User: What surface of this Catenulisporales globin does the antibody Fv cover?
Target: MSESQNQSQWERVGGEAAIKAVLDRFYEGVLDEPQLAGFFESVAVDDIKPHMAEVLQVVLGGPGARTDIDLAGYLTEAHADLGVSLSDFELTGKVLLDTLEEFSVPDDIVETIEGVLATVQPFVVAA
Starting design: VH: QVQLLESGGGLVQPGGSLRLSCAASGFDLSFYTMSWVRQAPGKGLEWVSGITPGFAKKYYADSVKGRFTISRDNSKNTLYLQMNSLRAEDTAVYYCARARVDSKDSYYLDYWGQGTLVTVSS VL: QSVLTQPPSASGTPGQRVTISCSGSSSLLGVTAVSWYQQLPGTAPKLLIYKDNERPSGVPDRFSGSKSGTSASLAISGLQSEDEADYYCSAFDISRRALVFGGGTKLTVL

Modelled complex:
């Protein structure tokens, strides 16, 4: 009990290396979905992964997590005019959660990420 | 400390091209919408272009659409404006600015550079 | 096109209160917040007011903003000679994803 109280969820999932592996697999899954792949025709996934990794570091309480990011503003502007539907968002979330399960990510960390997905939905999904 | 520094202005003939740069420091440019705003001599402010973070959607004033291209290089923390087919009415000081967006109904420019002068003249 | 209208000039004497108006359409000021920018002679603009009435850190509280319907106002109380500048209102046009500026108001301190 005492040792896990001092480790962040970021450290418990395996830190930067583990998150990179999760994100590599996640974006493979996203690009394999015909419904989602079209969003990435004009942007390289490698340009997006570092931002996603920084967001996960903040969410999971990683050491050195940025404290100066306006996450709501970033997500709103990053998804502006893309036309992301609720169905697109839900499929993306499913791909992420399936990836976390594939990597045997602890249940409490999966629950944290599920909660964040619910919180950020209104900033991502087109009005 | 947030700073924005524009460069690349100068004298150019009509029909010519210039690329403006805006070096950002004190923040990560890749997490923000960035904008170019210009001011012709003795005139008011005119929004020119903006680029969103992430998927990098690009938006332009009608007066420059098709001639100007906004871009960024996140590895250099630098914003660019490629200006082609320049006209006399493009003569202005060009400012780079950082946007804040709290919601879809709030959009403002919280930090500005000092500007770089572009003169389009024969 | 979306337009924000400001008086081209305003004036006052030190110690007075001056207001600068900004009007626009219901599809602009009726649905988005106004921001105000100060441009001192020979310098870049600086953010003065955002979200209709908020001041960034370092802006004195003698600067205040308000908005009602399609009309916004910048008020400067206790006018000082260093307030002599151009003032611009601005709002976001959601449909075009474009920022709109008013034509500017030149404030002279007599």
């Amino acid at each position: 009990m005492s040792e896990s109280q001092n480790q962040s969820q970021w450290e418990r999932v395996g830190g930067e290396a583990a998150i990179k592996a999760v994100l590599d697999r996640f974006y493979e899954g996203v690009l394999d979905e015909p419904q989602l792949a079209g969003f990435f025709e004009s942007v390289a996934v490698d340009d997006i992964k570092p931002h996603m990794a920084e967001v996960l570091q903040v969410v999971l309480g990683g050491p050195g997590a940025r404290t100066d990011i306006d996450l709501a503003g970033y997500l709103t502007e990053a998804h502006a005019d893309l036309g992301v539907s609720l169905s697109d968002f839900e499929l993306t979330g499913k791909v992420l959660l399936d990836t976390l399960e594939e990597f045997s990510v602890p249940d409490d960390i999966v629950e944290t990420i599920e909660g964040v997905l619910a919180t950020v939905q209104p900033f991502v999904v087109a009005a | 400390q947030v700073q924005l520094l524009e460069s690349g202005g100068g004298l150019v003939q009509p029909g010519g091209s210039l690329r403006l740069s805006c070096a950002a420091s004190g923040f990560d440019l890749s997490f923000y919408t960035m904008s170019w705003v210009r001011q012709a001599p003795g005139k008011g402010l005119e929004w020119v272009s903006g680029i969103t973070p992430g998927f990098a959607k690009k938006y332009y004033a009608d007066s420059v659409k098709g001639r100007f291209t906004i871009s960024r290089d996140n590895s250099k923390n630098t914003l660019y404006l490629q200006m082609n087919s320049l006209r006399a009415e493009d003569t202005a000081v060009y400012y780079c600015a950082r946007a804040r967006v709290d919601s879809k109904d709030s959009y403002y420019l919280d930090y500005w550079g000092q500007g770089t002068l572009v003169t389009v003249s024969s | 096109q979306s337009v924000l209208t400001q008086p081209p000039s305003a004036s006052g004497t030190p110690g007075q209160r001056v207001t600068i108006s900004c009007s626009g359409s219901s599809s602009l000021l009726g649905v988005t917040a106004v921001s105000w920018y100060q441009q001192l002679p020979g310098t870049a603009p600086k953010l003065l007011i955002y979200k209709d009435n908020e001041r960034p850190s370092g802006v004195p509280d003698r600067f205040s903003g308000s908005k009602s319907g399609t009309s916004a106002s910048l008020a400067i109380s206790g006018l000082q000679s260093e307030d002599e500048a151009d003032y611009y209102c601005s709002a976001f046009d959601i449909s075009r994803r474009a920022l709109v500026f008013g034509g500017g108001t030149k404030l002279t301190v007599l």

Advisor: It covers a mostly helical face, with a hydrophobic patch around Phe39, Val43, Ile48 and Leu82, the rings of His51 and Tyr74, and acidic residues including Asp70, Glu77 and Asp81. Every structure and outcome here is computed, and none is measured in a lab. H: and L: mark the binder's heavy and light chains, target residues have no prefix, and numbering is sequential along each chain.

User: The first candidate swaps H:Asp28 to Glu and H:Phe31 to Leu, both in CDR-H1. How does it fare?

Advisor: It scores far below the start. H:Asp28 originally forms a salt bridge with Arg66, while H:Phe31 rests against His51, Glu54, Ile69 and Tyr74. The variant has no reliable predicted placement. Losing the broad ring may be costly, but the two swaps cannot be separated.

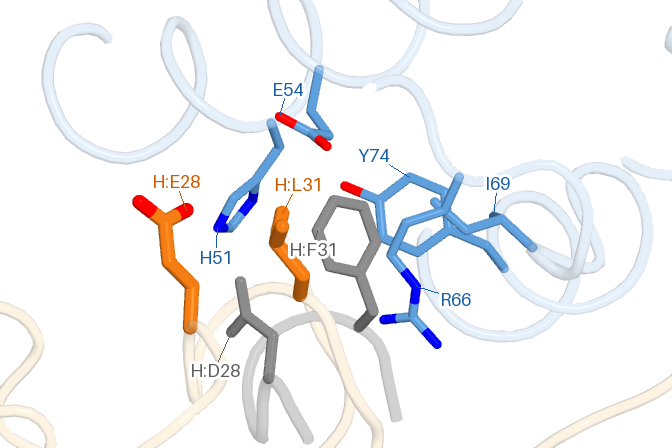
H:Asp28 to Glu and H:Phe31 to Leu near His51, Glu54, Arg66, Ile69 and Tyr74, with old side chains gray, new ones orange and target residues blue. In every panel, a dashed line is a polar contact in that particular model; the discussion ignores those that don't recur across predictions.

User: What about H:Ser103 to Asp with H:Tyr107 to Phe, in CDR-H3?

Advisor: The predicted effect is positive, making this the best design so far. Position 103 has no lasting target contact either way, and both rings at 107 only graze Glu77, so the contacts do not explain the gain.

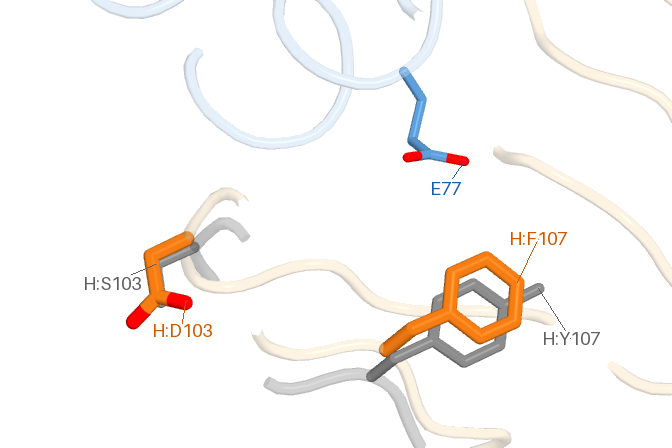
H:Ser103 to Asp and H:Tyr107 to Phe, shown with Glu77.

User: In the same loop, H:Val101 to Arg and H:Phe107 to Gly?

Advisor: The calculation disfavors the pair. Valine touches Thr76 and Glu77; arginine forms a salt bridge with Glu77 but leaves Thr76, and glycine loses the ring's faint contact. Meanwhile, L:Arg97 shifts its salt bridge from Glu77 to Asp81. The new charge may merely displace an existing partner, or glycine may loosen the loop.

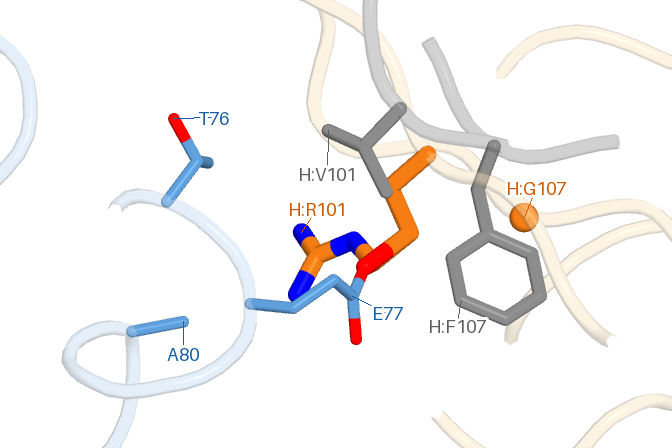
H:Val101 to Arg and H:Phe107 to Gly beside Thr76, Glu77 and Ala80.

User: How about H:Thr33 to Arg in CDR-H1 with H:Phe55 to Ile in CDR-H2?

Advisor: That candidate is far inferior by the score. H:Thr33 hydrogen-bonds to Glu77, and H:Phe55 nestles among Phe39, Phe40, Val43, Ile48 and Leu82. No dependable arrangement emerges after the swaps. Arginine could be too long, or isoleucine too small for the patch.

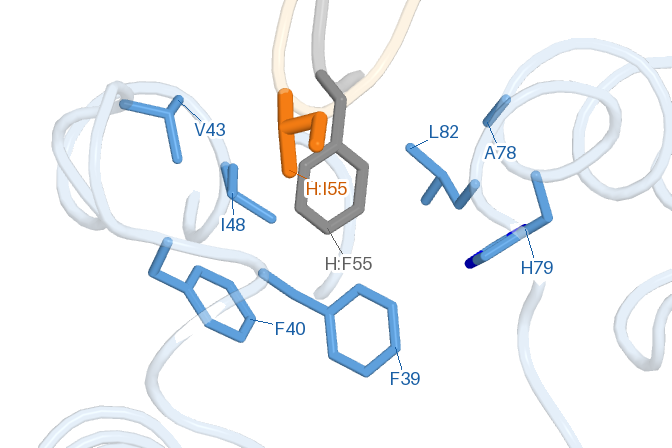
H:Phe55 to Ile amid Phe39, Phe40, Val43, Ile48 and Leu82.

User: And H:Gly54 to Arg with H:Phe55 to Val?

Advisor: The predicted effect is strongly negative. Glycine lies lightly against Val43, Ile48, Tyr74 and Ala78, and the variant's position on the target is uncertain. Putting a charge in these largely nonpolar surroundings while shrinking the neighboring hydrophobic side chain plausibly hurts.

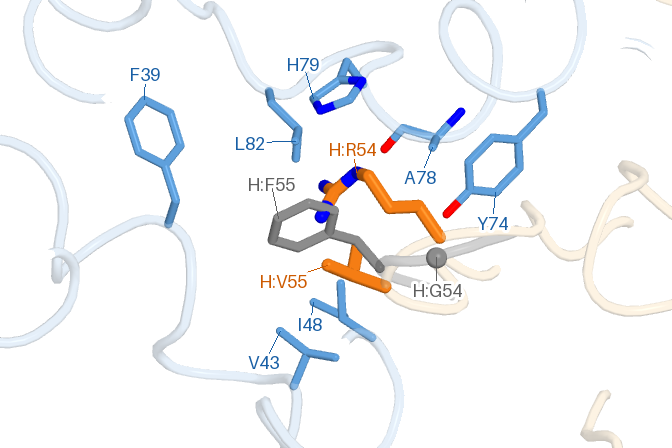
H:Gly54 to Arg and H:Phe55 to Val, laid onto the earlier design's pose near Phe39, Val43, Ile48, Tyr74 and Leu82.

User: What does H:Phe55 to Tyr do alone?

Advisor: It scores below the best design so far. Tyrosine gains a hydrogen bond to the Phe39 backbone and keeps Phe39, Val43 and Leu82, but loses Phe40 and Ile48. Accommodating the hydroxyl seems to cost more in packing than the bond returns.

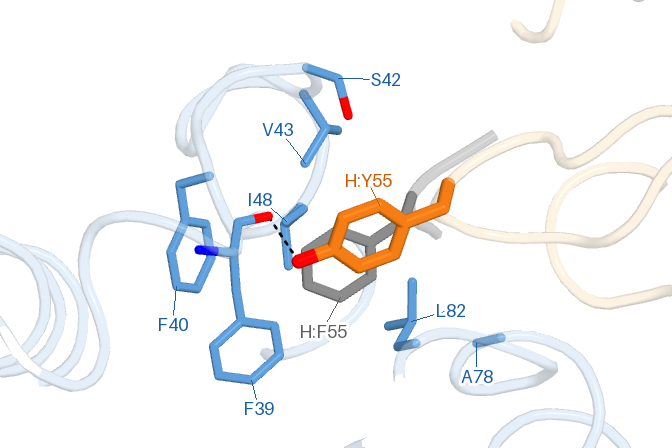
H:Phe55 to Tyr among Phe39, Phe40, Val43, Ile48 and Leu82.

User: What happens with H:Phe27 to Ile, in CDR-H1?

Advisor: The score is essentially unchanged, and the swap is not kept. Phenylalanine only brushes Arg66, and isoleucine makes no persistent contact. Elsewhere, H:Lys57 meets Leu82 and H:Ser30 loses its backbone hydrogen bond to His51. Position 27 appears peripheral.

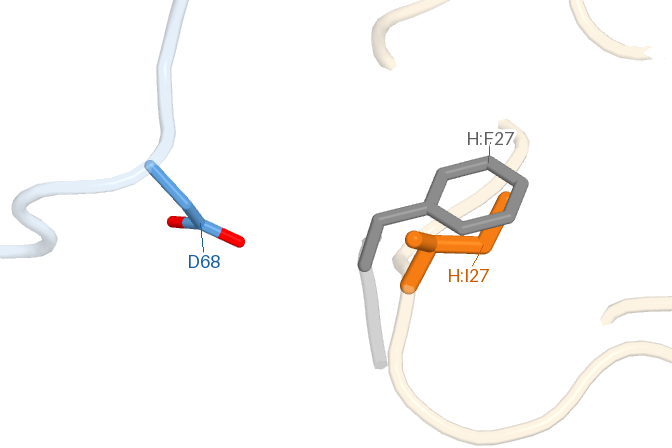
H:Phe27 to Ile, shown with Asp68.

User: And H:Gly54 to Trp?

Advisor: It scores about level with the best design so far, so glycine stays. Tryptophan reaches Ile48, His51, Met52, Tyr74, Leu75, Ala78 and His79, and hydrogen-bonds to Tyr74. H:Tyr32 and H:Lys57 also gain contacts, but H:Ser30 loses its packing and backbone bond with His51. There seems to be room for bulk here, though rearrangement may offset the benefit.

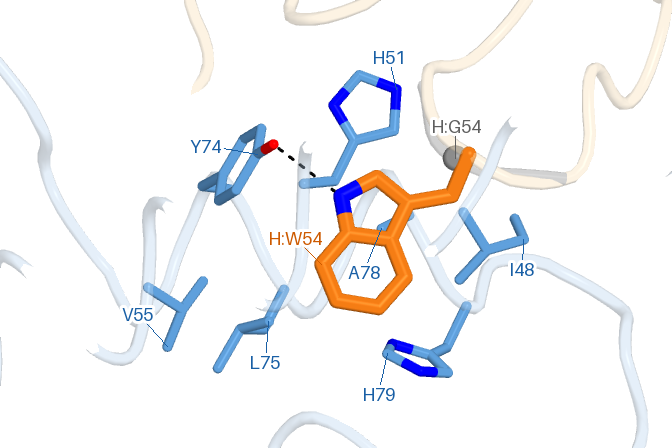
H:Gly54 to Trp with Ile48, His51, Tyr74, Leu75, Ala78 and His79.

User: What about H:Phe31 to Trp?

Advisor: This swap is favored by the calculation and joins the best design so far. Tryptophan retains His51, Glu54, Ile69 and Tyr74 and adds Val55, so the larger ring probably fills this site more completely. H:Thr52 gains contact with Glu77, while H:Ser30 gives up packing and its backbone bond with His51 but keeps its side-chain hydrogen bond.

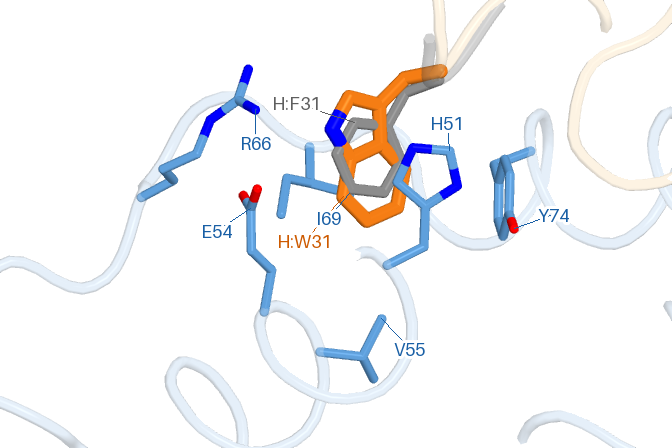
H:Phe31 to Trp against His51, Glu54, Val55, Arg66, Ile69 and Tyr74.

User: How does H:Ser30 to Thr with H:Pro53 to Leu compare?

Advisor: It falls far below the best design so far. Serine bonds to His51, and proline fits against Tyr74, Glu77 and Ala78. The variant cannot be placed with confidence. Both swaps add bulk, and removing proline may also reshape CDR-H2.

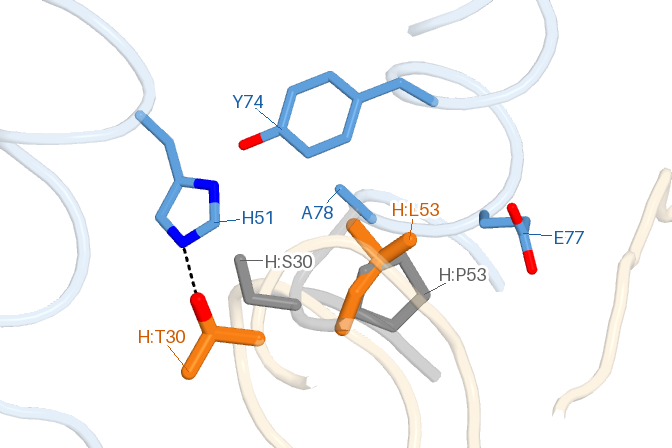
H:Ser30 to Thr and H:Pro53 to Leu near His51, Tyr74, Glu77 and Ala78.

User: And H:Ser30 to Leu by itself?

Advisor: The calculation strongly disfavors it. Leucine touches His51 and bonds to it through the backbone, but cannot replace serine's side-chain hydrogen bond. H:Thr52 also loses Glu77. This suggests that the position suits a small polar residue.

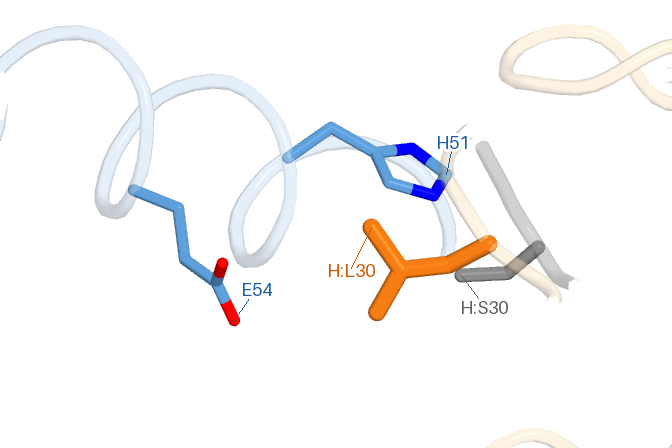
H:Ser30 to Leu beside His51 and Glu54.

User: What about H:Ser30 to Arg with H:Tyr59 to Leu, the latter in CDR-H2?

Advisor: By the score, it is much inferior. The swaps remove the serine bonded to His51 and a tyrosine that both touches and hydrogen-bonds to Asp81. No trustworthy pose is predicted, and either loss could be responsible.

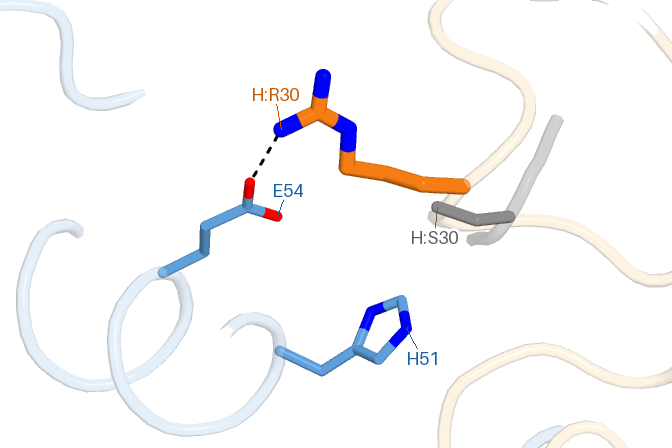
H:Ser30 to Arg near His51 and Glu54.

User: How about H:Thr52 to Lys with H:Phe55 to Ile?

Advisor: The predicted effect is large and negative. Lysine keeps threonine's contact with Glu77 and adds a salt bridge, but isoleucine holds only Val43 and Leu82, losing Phe39, Phe40 and Ile48. H:Tyr59 also stops lying against Asp81. Poorer hydrophobic coverage is a likely cause, though lysine may contribute.

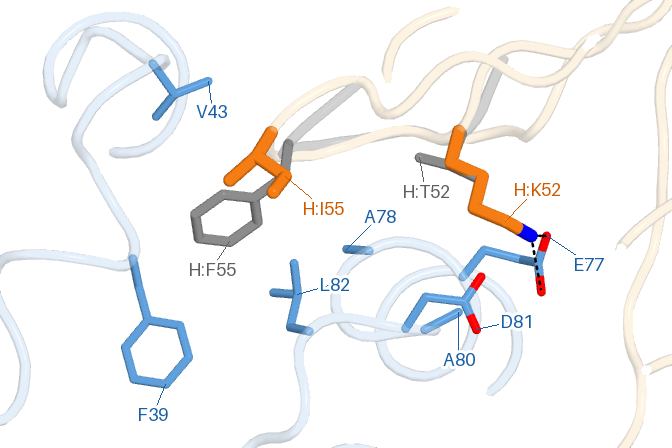
H:Thr52 to Lys and H:Phe55 to Ile with Phe39, Val43, Glu77, Asp81 and Leu82.

User: And H:Gly54 to Ile with H:Ala99 to Arg, the latter in CDR-H3?

Advisor: This candidate is superior by the score, and both swaps are kept. Where glycine skims Val43, Tyr74 and Ala78, isoleucine settles against Ile48, His51 and Tyr74. Arginine forms a salt bridge with Glu77, where alanine had no stable contact. H:Ser30 regains its backbone bond and H:Val101 gains Gly73 and Thr76, while H:Thr52 loses Glu77 and H:Phe55 loses Ile48. Added packing and charge pairing may both help, but neither swap is isolated.

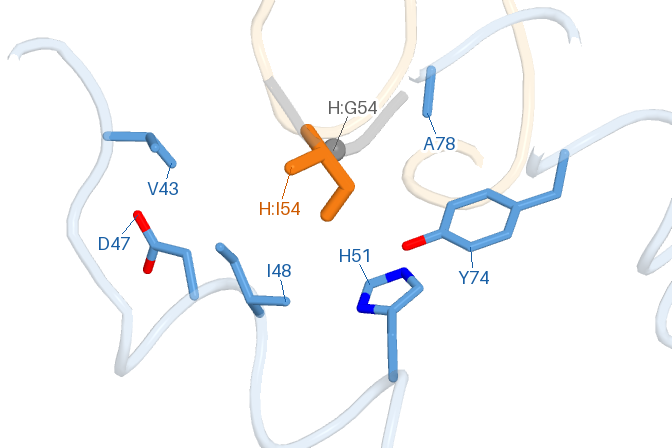
H:Gly54 to Ile near Val43, Ile48, His51, Tyr74 and Ala78.

User: Which design is best overall?

Advisor: That last candidate, which scores far above the start and has a confidently predicted interface. It carries H:Phe31 to Trp, H:Gly54 to Ile, H:Ala99 to Arg, H:Ser103 to Asp and H:Tyr107 to Phe.
Final design: VH: QVQLLESGGGLVQPGGSLRLSCAASGFDLSWYTMSWVRQAPGKGLEWVSGITPIFAKKYYADSVKGRFTISRDNSKNTLYLQMNSLRAEDTAVYYCARRRVDDKDSFYLDYWGQGTLVTVSS VL: QSVLTQPPSASGTPGQRVTISCSGSSSLLGVTAVSWYQQLPGTAPKLLIYKDNERPSGVPDRFSGSKSGTSASLAISGLQSEDEADYYCSAFDISRRALVFGGGTKLTVL

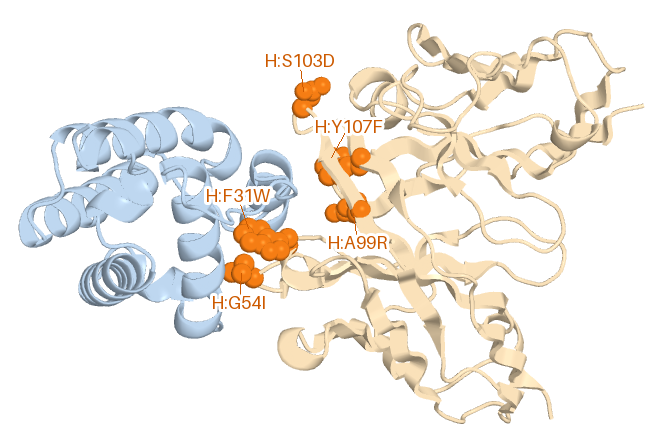
The whole final complex, with the target pale blue, the binder pale orange and side chains that differ from the start as orange spheres.

User: What does this target want from a binder?

Advisor: The predictions favor a large aromatic at H:31 over His51, Val55, Ile69 and Tyr74, with serine at H:30 bonding to His51. In CDR-H2, they favor keeping proline at H:53 and phenylalanine at H:55, which ends up against Val43 and Leu82. Hydrophobic bulk is tolerated at H:54, with isoleucine in the best design.

Polar partners meet the acidic residues: H:Thr33, H:Arg99 and L:Arg97 at Glu77, H:Arg100 at Asp70, and H:Tyr59 at Asp81.

The predictions argue against enlarging H:30 or replacing H:Phe55 with tyrosine or a smaller aliphatic residue, although much of that evidence comes from paired swaps. Extra contacts alone are not enough: candidates that gain a salt bridge to Glu77 through H:52 or H:101 also lose packing and score lower.